Q: How does an antibody grip a site made largely of loops, where exposed backbone needs hydrogen-bond partners and greasy leucines lie among charged side chains? The target is alkylmercury lyase, and the binder is an Fv.

Target sequence: MDIELLVVNDCPSQETAAALLRHVLDEAGLPGTPIRTVTVTSQRQAEGLGFTGSPTIRIDGRDPFAEPGRPAGLSCRLYPTASGLAGLPEPGPLRQALERAARTPHT

Starting design: VH: QVELVQSGAEVKKPGESLKISCKGSGYSFTLNFVGWVRQAPGKGLEWMGIISMDKGFTRYSPSFQGQVTISADKSISTAYLQWSSLKASDTAMYYCATYGSRNRVLYYWGQGTLVTVSS VL: DIALTQPASVSGSPGQSITISCTGTSSDIRVYAFGSWYQQHPGKAPKLMIYDVNKRPSGVSNRFSGSKSGNTASLTISGLQAEDEADYYCSSTNVFTLITVFGGGTKLTVL

Computed backbone of the complex, before any changes:
């Protein structure tokens, strides 16, 4: 299972996002799963990666919270949640995405 | 050049409804997130909430949750702030602002809309 | 939730350096994007002066600088000029809930 945290330089949410990911991985029974941080530094890089804003979480190359039609760019990304607009995805949906990926080994 | 143009000043009575607007413009401007900020006469700044322009998702300050409605019409790049029943304590300057594309700060500000609520 | 405390006023003479403080009162400052500053002249909209503790938007004079130590952010204005006379607000944003809080504001008087 490949976990990537994609951020822009100086993303104010980077540390909190990493802590959220670590916490949810532990709860999902995946302690010790490495999190690879990727810093996106240019518009060209954002376009090449399909990066639609900071922070983005990818599980086996896919963003479980992807929203169709969002432009690639070095922008702030916000997440709709049951409690309103938020700066990070909620732990529950994130855990479900990780548990689904753990049941489906990538090839 | 990013410009936020707000609707004109309003003079209202208690109990009346009101909807004020904030229109974004600019050649390469993309209005993604809009915040609303209140400033009562002689007082400081109070953050009211944020809206995503594309989907209309909101977050309100706890002090303003249930007191106002923030909405948007992406097709005309316009955000709105709305009251169903104004109170005299709603007398204030109301600013809209965009969030920066790479940060979570209020980067570009509208000129403000003065709302006066009195009998 | 965080509360931000600023002095009500500060003053300085032309050419001096002055510092405005902003102290957060949350037990978990790590969930806040802390260290943004806004300038507001009378009758005008606020203007972003500093973000991310010490970064200046394009068009903001390098006389304005920011720093942070613990729960206290500081705005420093060097080479004080008459046009610097304004109200200054710090702000923070909860990185998860997005709830933003302003300090009470500091009136800078240039004597």
């Amino acid at each position: 299972m490949d976990i990537e945290l994609l951020v822009v330089n100086d993303c104010p949410s980077q540390e909190t996002a990493a802590a959220l990911l670590r916490h949810v991985l532990d709860e999902a029974g995946l302690p010790g799963t490495p999190i690879r941080t990727v810093t996106v530094t240019s518009q060209r890089q954002a376009e090449g990666l399909g990066f639609t804003g900071s922070p983005t979480i990818r599980i086996d190359g896919r963003d479980p919270f992807a929203e169709p039609g969002r432009p690639a760019g070095l922008s702030c990304r916000l997440y709709p949640t049951a409690s309103g607009l938020a700066g990070l995805p909620e732990p529950g949906p994130l855990r479900q995405a990780l548990e689904r990926a753990a049941r489906t080994p990538h090839t | 050049q990013v410009e936020l143009v707000q609707s004109g000043a309003e003079v209202k009575k208690p109990g009346e409804s009101l909807k004020i607007s904030c229109k974004g413009s600019g050649y390469s401007f993309t209005l993604n997130f809009v915040g609303w900020v209140r400033q009562a006469p002689g007082k400081g700044l109070e953050w009211m909430g944020i809206i995503s322009m594309d989907k209309g998702f909101t977050r309100y300050s706890p002090s303003f949750q249930g007191q106002v409605t923030i909405s948007a019409d992406k097709s005309i790049s316009t955000a709105y702030l709305q009251w169903s029943s104004l109170k005299a304590s709603d007398t204030a300057m109301y600013y809209c602002a965009t969030y920066g594309s790479r940060n979570r700060v209020l980067y570009y500000w509208g000129q403000g809309t003065l709302v006066t609520v009195s009998s | 939730d965080i509360a931000l405390t600023q002095p009500a006023s500060v003053s300085g003479s032309p050419g001096q350096s002055i510092t405005i403080s902003c102290t957060g009162t949350s037990s978990d400052i790590r969930v806040y994007a802390f260290g943004s500053w806004y300038q507001q002249h009378p009758g005008k909209a606020p203007k972003l002066m500093i973000y991310d503790v010490n970064k200046r938007p394009s068009g903001v004079s390098n006389r304005f600088s920011g720093s942070k130590s613990g729960n206290t952010a500081s705005l420093t204005i060097s080479g004080l000029q008459a046009e610097d006379e304004a109200d200054y607000y710090c702000s923070s944003t909860n990185v998860f809930t997005l709830i933003t809080v302003f300090g009470g504001g500091t009136k800078l008087t240039v004597l």

A: Comparing variants shows which chemistry suits it. All structures and outcomes here are predictions, with no measured affinities behind them. Numbering runs sequentially along each chain rather than by an antibody scheme. Binder residues are marked heavy or light, and all others belong to the target. Each round edits the parent sequence, the best design so far.

Q: What does light V95L do in CDR-L3?

A: Predicted affinity rises, and the edit is kept. Valine rests against target S13 and T16, while leucine keeps only T16, and heavy R104 loses a hydrogen bond to the R77 backbone. These contacts do not explain the gain.

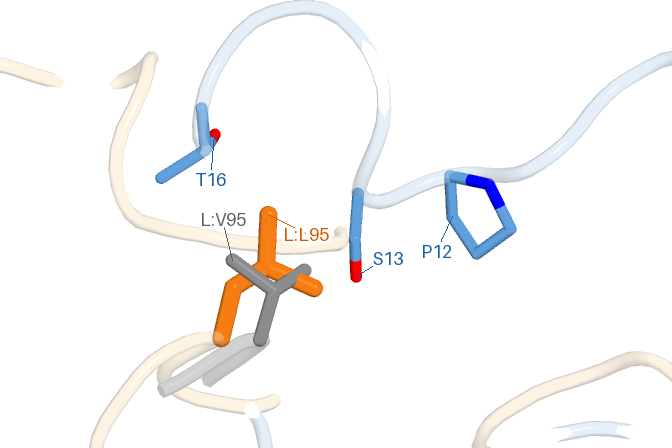
Light V95L beside target P12, S13 and T16, with the old side chain gray, the new one orange and target residues blue. Throughout, dashed lines are the polar contacts of just the one model drawn; only those that persist from model to model count as bonds in the text.

Q: What about heavy S101G with light K55I and light F96V?

A: Computed binding goes down sharply, and no reliable pose emerges. In the parent sequence, light F96 lies against target T16, L20 and L88, heavy S101 bonds backbone to backbone with C76, and light K55 grazes D10. Losing the ring's nonpolar coverage is a plausible cause, but no edit is isolated.

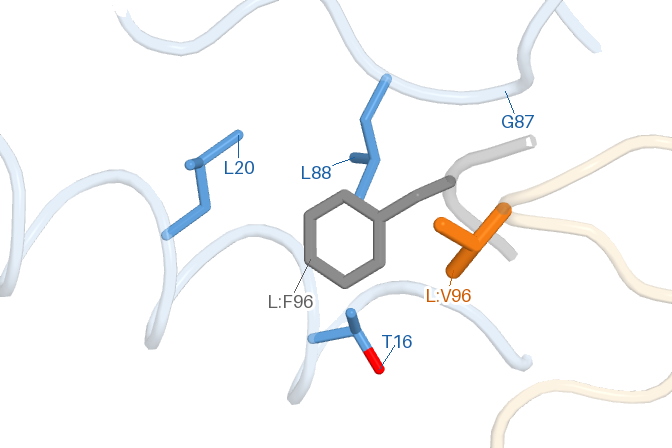
Light F96V with target T16, L20, G87 and L88.

Q: And heavy R59F, heavy S101I and light R30Q together?

A: The set is predicted to be very harmful, leaving the pose uncertain. Heavy R59, in CDR-H2, donates hydrogen bonds to the backbone of target S83 and L85, which phenylalanine cannot do. Heavy S101 and light R30 bond through their own backbones to C76 and T16, and their replacements may also contribute.

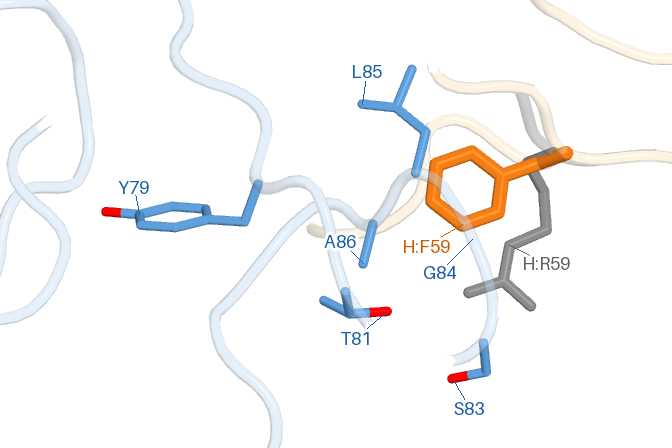
Heavy R59F laid onto the parent's pose, near target S83, G84 and L85.

Q: How does heavy R102G fare in CDR-H3?

A: Predicted affinity falls steeply, with no dependable pose. The arginine only brushes target P12, L74, S75 and C76, so contacts hardly account for so large a loss. Glycine may make the loop too flexible.

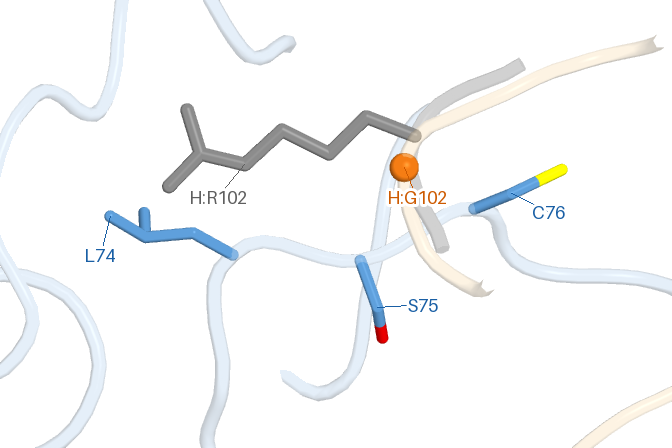
Heavy R102G laid onto the parent's pose, beside target L74, S75 and C76.

Q: What comes of light V31N in CDR-L1?

A: Computed binding is about level, so the parent sequence stays. Valine has no steady contact, and asparagine just reaches target T16. Heavy R104 regains its bond to the R77 backbone without evident benefit.

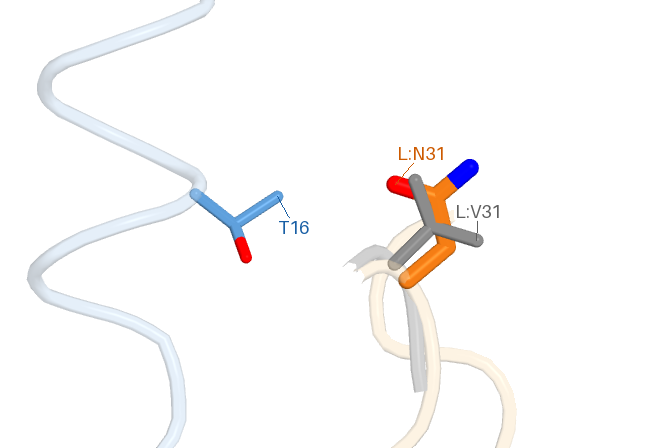
Light V31N near target T16.

Q: What happens with heavy R59W?

A: Predicted affinity decreases greatly, and the binder cannot be placed with confidence. Tryptophan is large and has a donor, but its rigid ring probably cannot reproduce arginine's reach to the backbone of both S83 and L85.

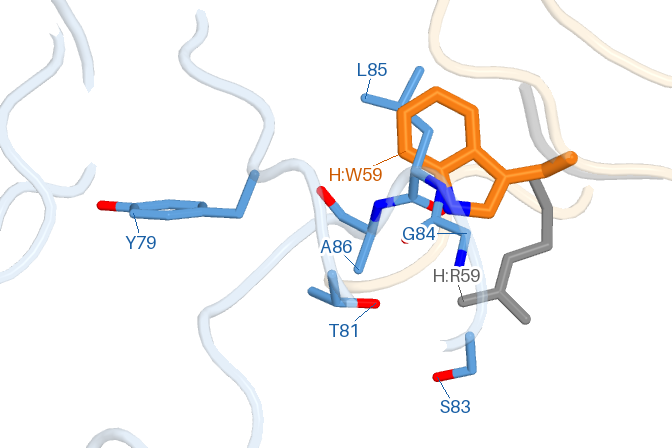
Heavy R59W laid onto the parent's pose, near target S83, G84 and L85.

Q: Suppose CDR-H2 takes heavy K55R and heavy F57V?

A: Computed binding goes up, and both enter the parent sequence. The lysine has no steady contact, whereas heavy R55 forms a salt bridge with target E67, bonds to the L78 backbone and lies against P80, despite the like charge of R70 nearby. Heavy V57 keeps the ring's contacts with P80 and L85 and adds G84, while heavy R59 loses G84 and light F96 loses L20. The new polar contacts could explain the gain, though neither edit is tested alone.

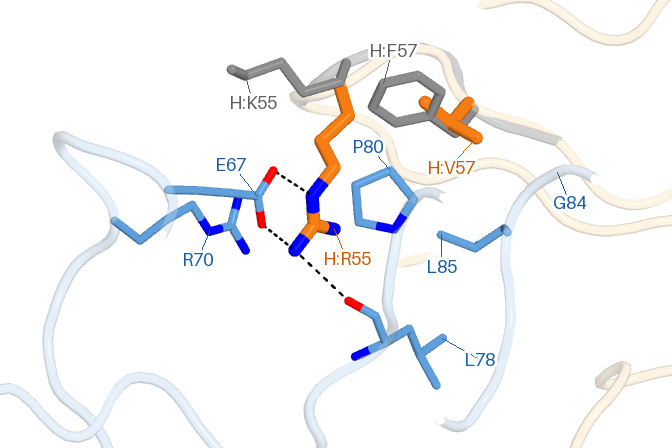
Heavy F57V and heavy K55R with target E67, R70, L78, P80, G84 and L85.

Q: What about heavy R55Q with heavy R59W?

A: Predicted affinity falls a long way, and no pose is trustworthy. Glutamine lacks the charge to pair with target E67, but heavy R59W is already very damaging alone, so glutamine's share is unknown.

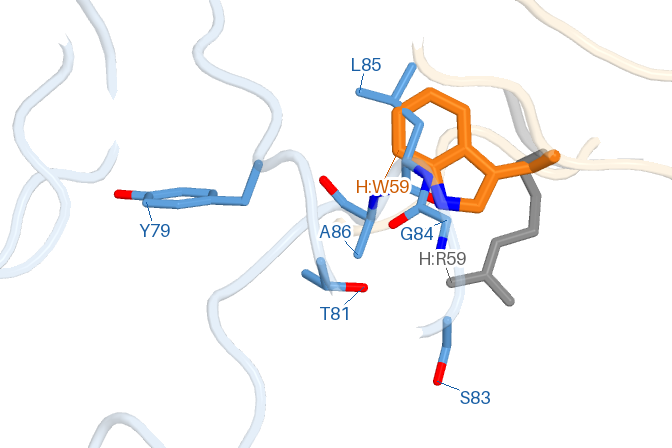
Heavy R59W overlaid on the parent's pose, with target S83, G84 and L85.

Q: How does a round of heavy N32S, heavy T58V and heavy N103S turn out?

A: It is predicted to be helpful, and all three carry forward. Their contacts are unchanged: heavy S32 has no steady partner, heavy V58 retains the backbone bond with target L85, and heavy S103 skims C76. Heavy L31 gains a backbone hydrogen bond to R70, so the loops may settle differently, but no single edit earns the credit.

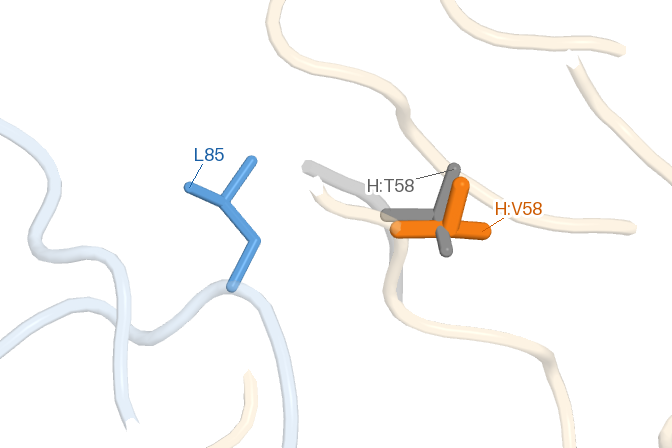
Heavy T58V beside target L85.

Q: And heavy R59T?

A: Computed binding goes down heavily, without a credible pose. Arginine here lies along target L85 and bonds to its backbone. Threonine can donate a hydrogen bond but is probably too short. Together with the aromatic replacements, this suggests a need for both reach and well-placed donors.

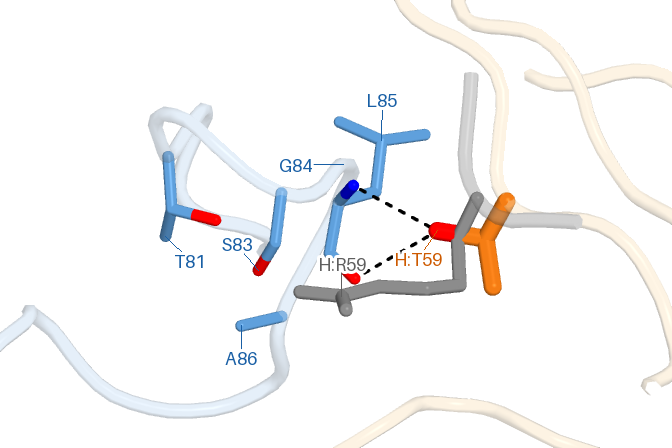
Heavy R59T with target T81, S83, G84, L85 and A86.

Q: What follows from heavy L31N, heavy V57A and light I29V?

A: Predicted affinity decreases, so none is kept. Heavy N31 gives up leucine's contact with target P71 and the backbone bond to R70, while heavy A57 holds P80 and L85 but loses G84. Light position 29 has no steady contact either way. Either heavy-chain loss could matter.

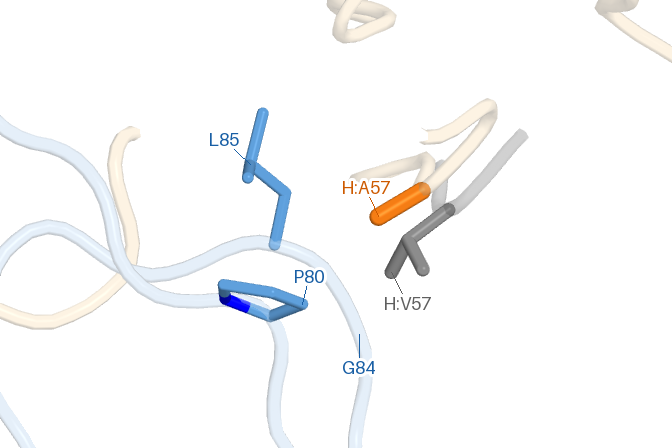
Heavy V57A with target P80, G84 and L85.

Q: What does light L98R do in CDR-L3?

A: It is predicted to be severely harmful, and the pose is unresolved. Leucine fits against target L78, L85, A86 and G87. That nonpolar patch probably cannot repay the cost of stripping water from a charged arginine.

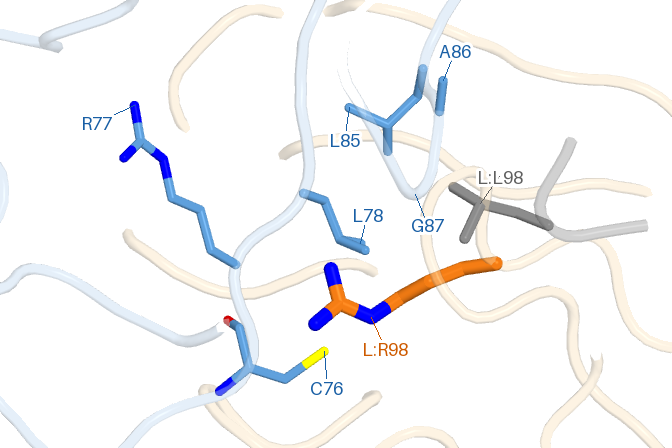
Light L98R laid onto the parent's pose, near target L78, L85, A86 and G87.

Q: And light L98V paired with heavy R102G?

A: Predicted affinity falls sharply. Of leucine's partners, light V98 retains only target A86, and heavy G102 loses L74 and merely grazes C76. Valine looks too short, although heavy R102G alone causes a large loss in an earlier round and could suffice here.

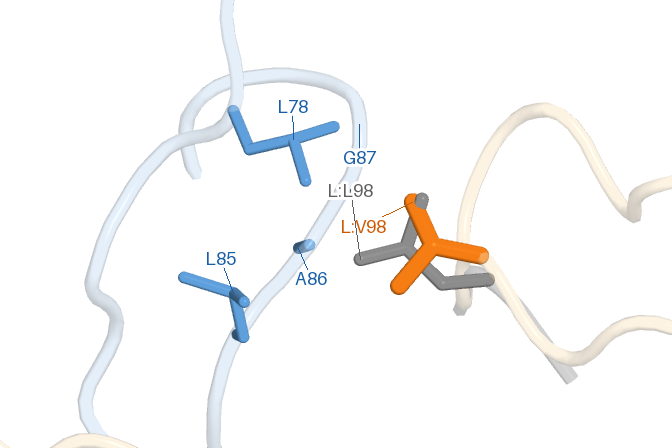
Light L98V with target L78, L85, A86 and G87.

Q: How about heavy R102E with light L95G?

A: Computed binding goes far down. Glutamate makes only glancing contact with target L74, where arginine sits snugly, and light G95 trades leucine's contact with P12 for a backbone bond to S13. Heavy R104 and light L98 both lose G87, though heavy R55 gains packing against E67. Charge reversal and a looser light loop are both possible causes.

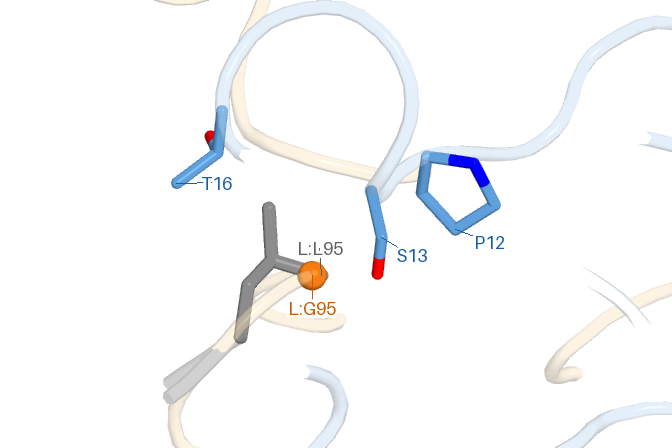
Light L95G with target P12, S13 and T16.

Q: What is the effect of heavy F33T in CDR-H1?

A: Predicted affinity increases, and the edit joins the parent sequence. Threonine scarcely reaches target L78 and L85, which the ring covers. However, heavy R55 now lies against R70 and L78, and heavy R59 against S83. Meanwhile heavy L31 loses its bond to R70, and heavy R104 its bond to S13 and contact with L78. A smaller residue may let CDR-H2 settle closer, but the contacts are mixed evidence.

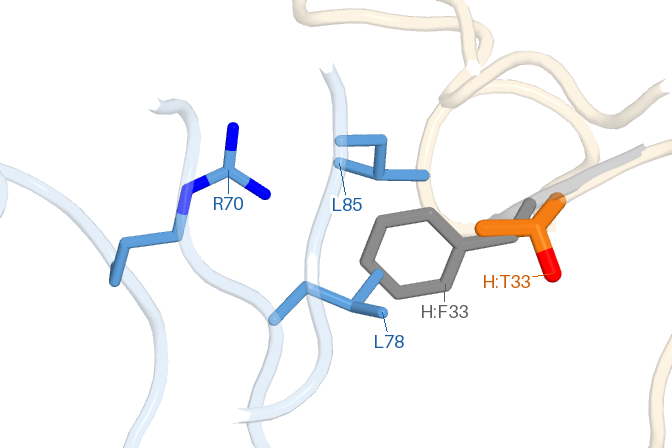
Heavy F33T with target R70, L78 and L85.

Q: What if CDR-H3 takes heavy S101G and heavy R104N?

A: The pair is predicted to be harmful and is dropped. Heavy G101 preserves the backbone bond with target C76, but heavy N104 loses arginine's contact with C76 and bond to the R77 backbone, only brushing P12. Heavy R102 also lets go of L74. Gains elsewhere, including a salt bridge from light K55 to D10, do not compensate. The shortened arginine is the likelier cause, though glycine may loosen the loop too.

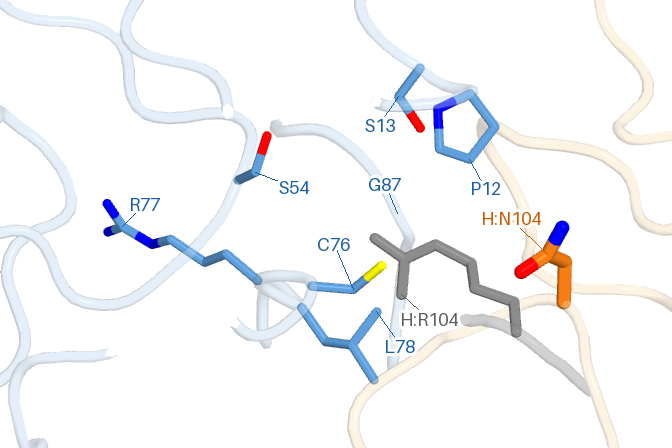
Heavy R104N with target P12, C76, R77 and L78.

Q: And heavy L31N by itself?

A: Predicted affinity is essentially unchanged, and the parent sequence stands. Only a faint contact with target P71 disappears. This hints that heavy V57A or light I29V drives the earlier combined loss, although heavy L31 is more engaged in that round's parent.

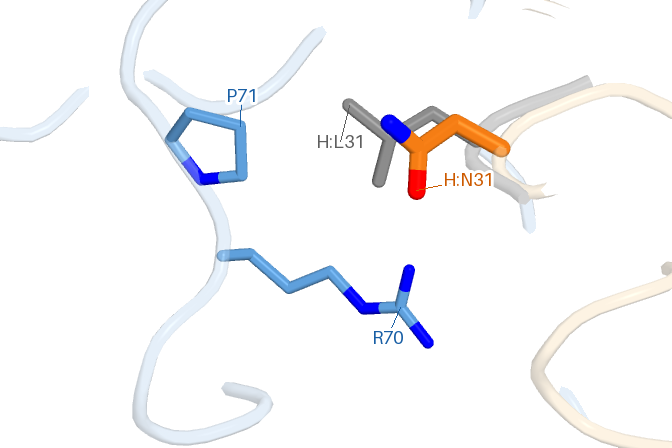
Heavy L31N near target R70 and P71.

Q: Which design ranks highest overall?

A: The one with light V95L and heavy N32S, F33T, K55R, F57V, T58V and N103S. Its predicted affinity is far above the start's, and its interface is modelled confidently.

Its sequence: VH: QVELVQSGAEVKKPGESLKISCKGSGYSFTLSTVGWVRQAPGKGLEWMGIISMDRGVVRYSPSFQGQVTISADKSISTAYLQWSSLKASDTAMYYCATYGSRSRVLYYWGQGTLVTVSS VL: DIALTQPASVSGSPGQSITISCTGTSSDIRVYAFGSWYQQHPGKAPKLMIYDVNKRPSGVSNRFSGSKSGNTASLTISGLQAEDEADYYCSSTNLFTLITVFGGGTKLTVL

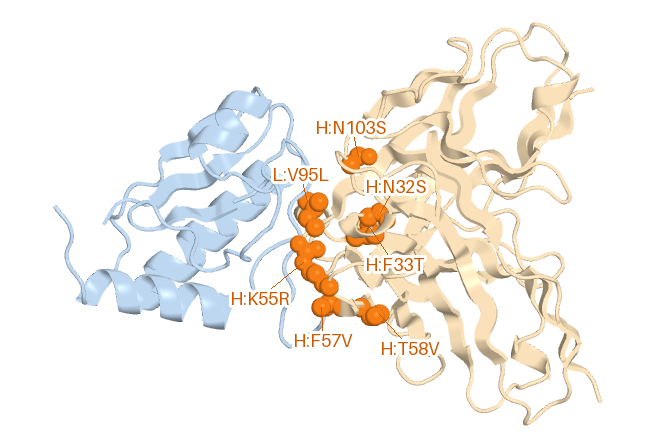
The whole final complex, with the target pale blue, the binder pale orange and side chains that differ from the start as orange spheres.

Q: What does this target want from a binder?

A: The predictions favor long hydrogen-bond donors aimed at its loop backbone: heavy R59 at S83 and L85, heavy R102 at L74 and, less certainly, heavy R104 at R77. Opposite charges pair heavy D54 with R70 and heavy R55 with E67. Heavy V58, heavy S101 and light F96 add backbone bonds to L85, C76 and G87, respectively.

They also favor nonpolar cover, with heavy I50, heavy V57 and light L98 around L85, and light F96 against T16, L20 and L88. Leucine is preferred to valine at light 95, and threonine to phenylalanine at heavy 33. They argue most clearly against aromatic or short side chains at heavy 59, glycine at heavy 102 and a positive charge at light 98.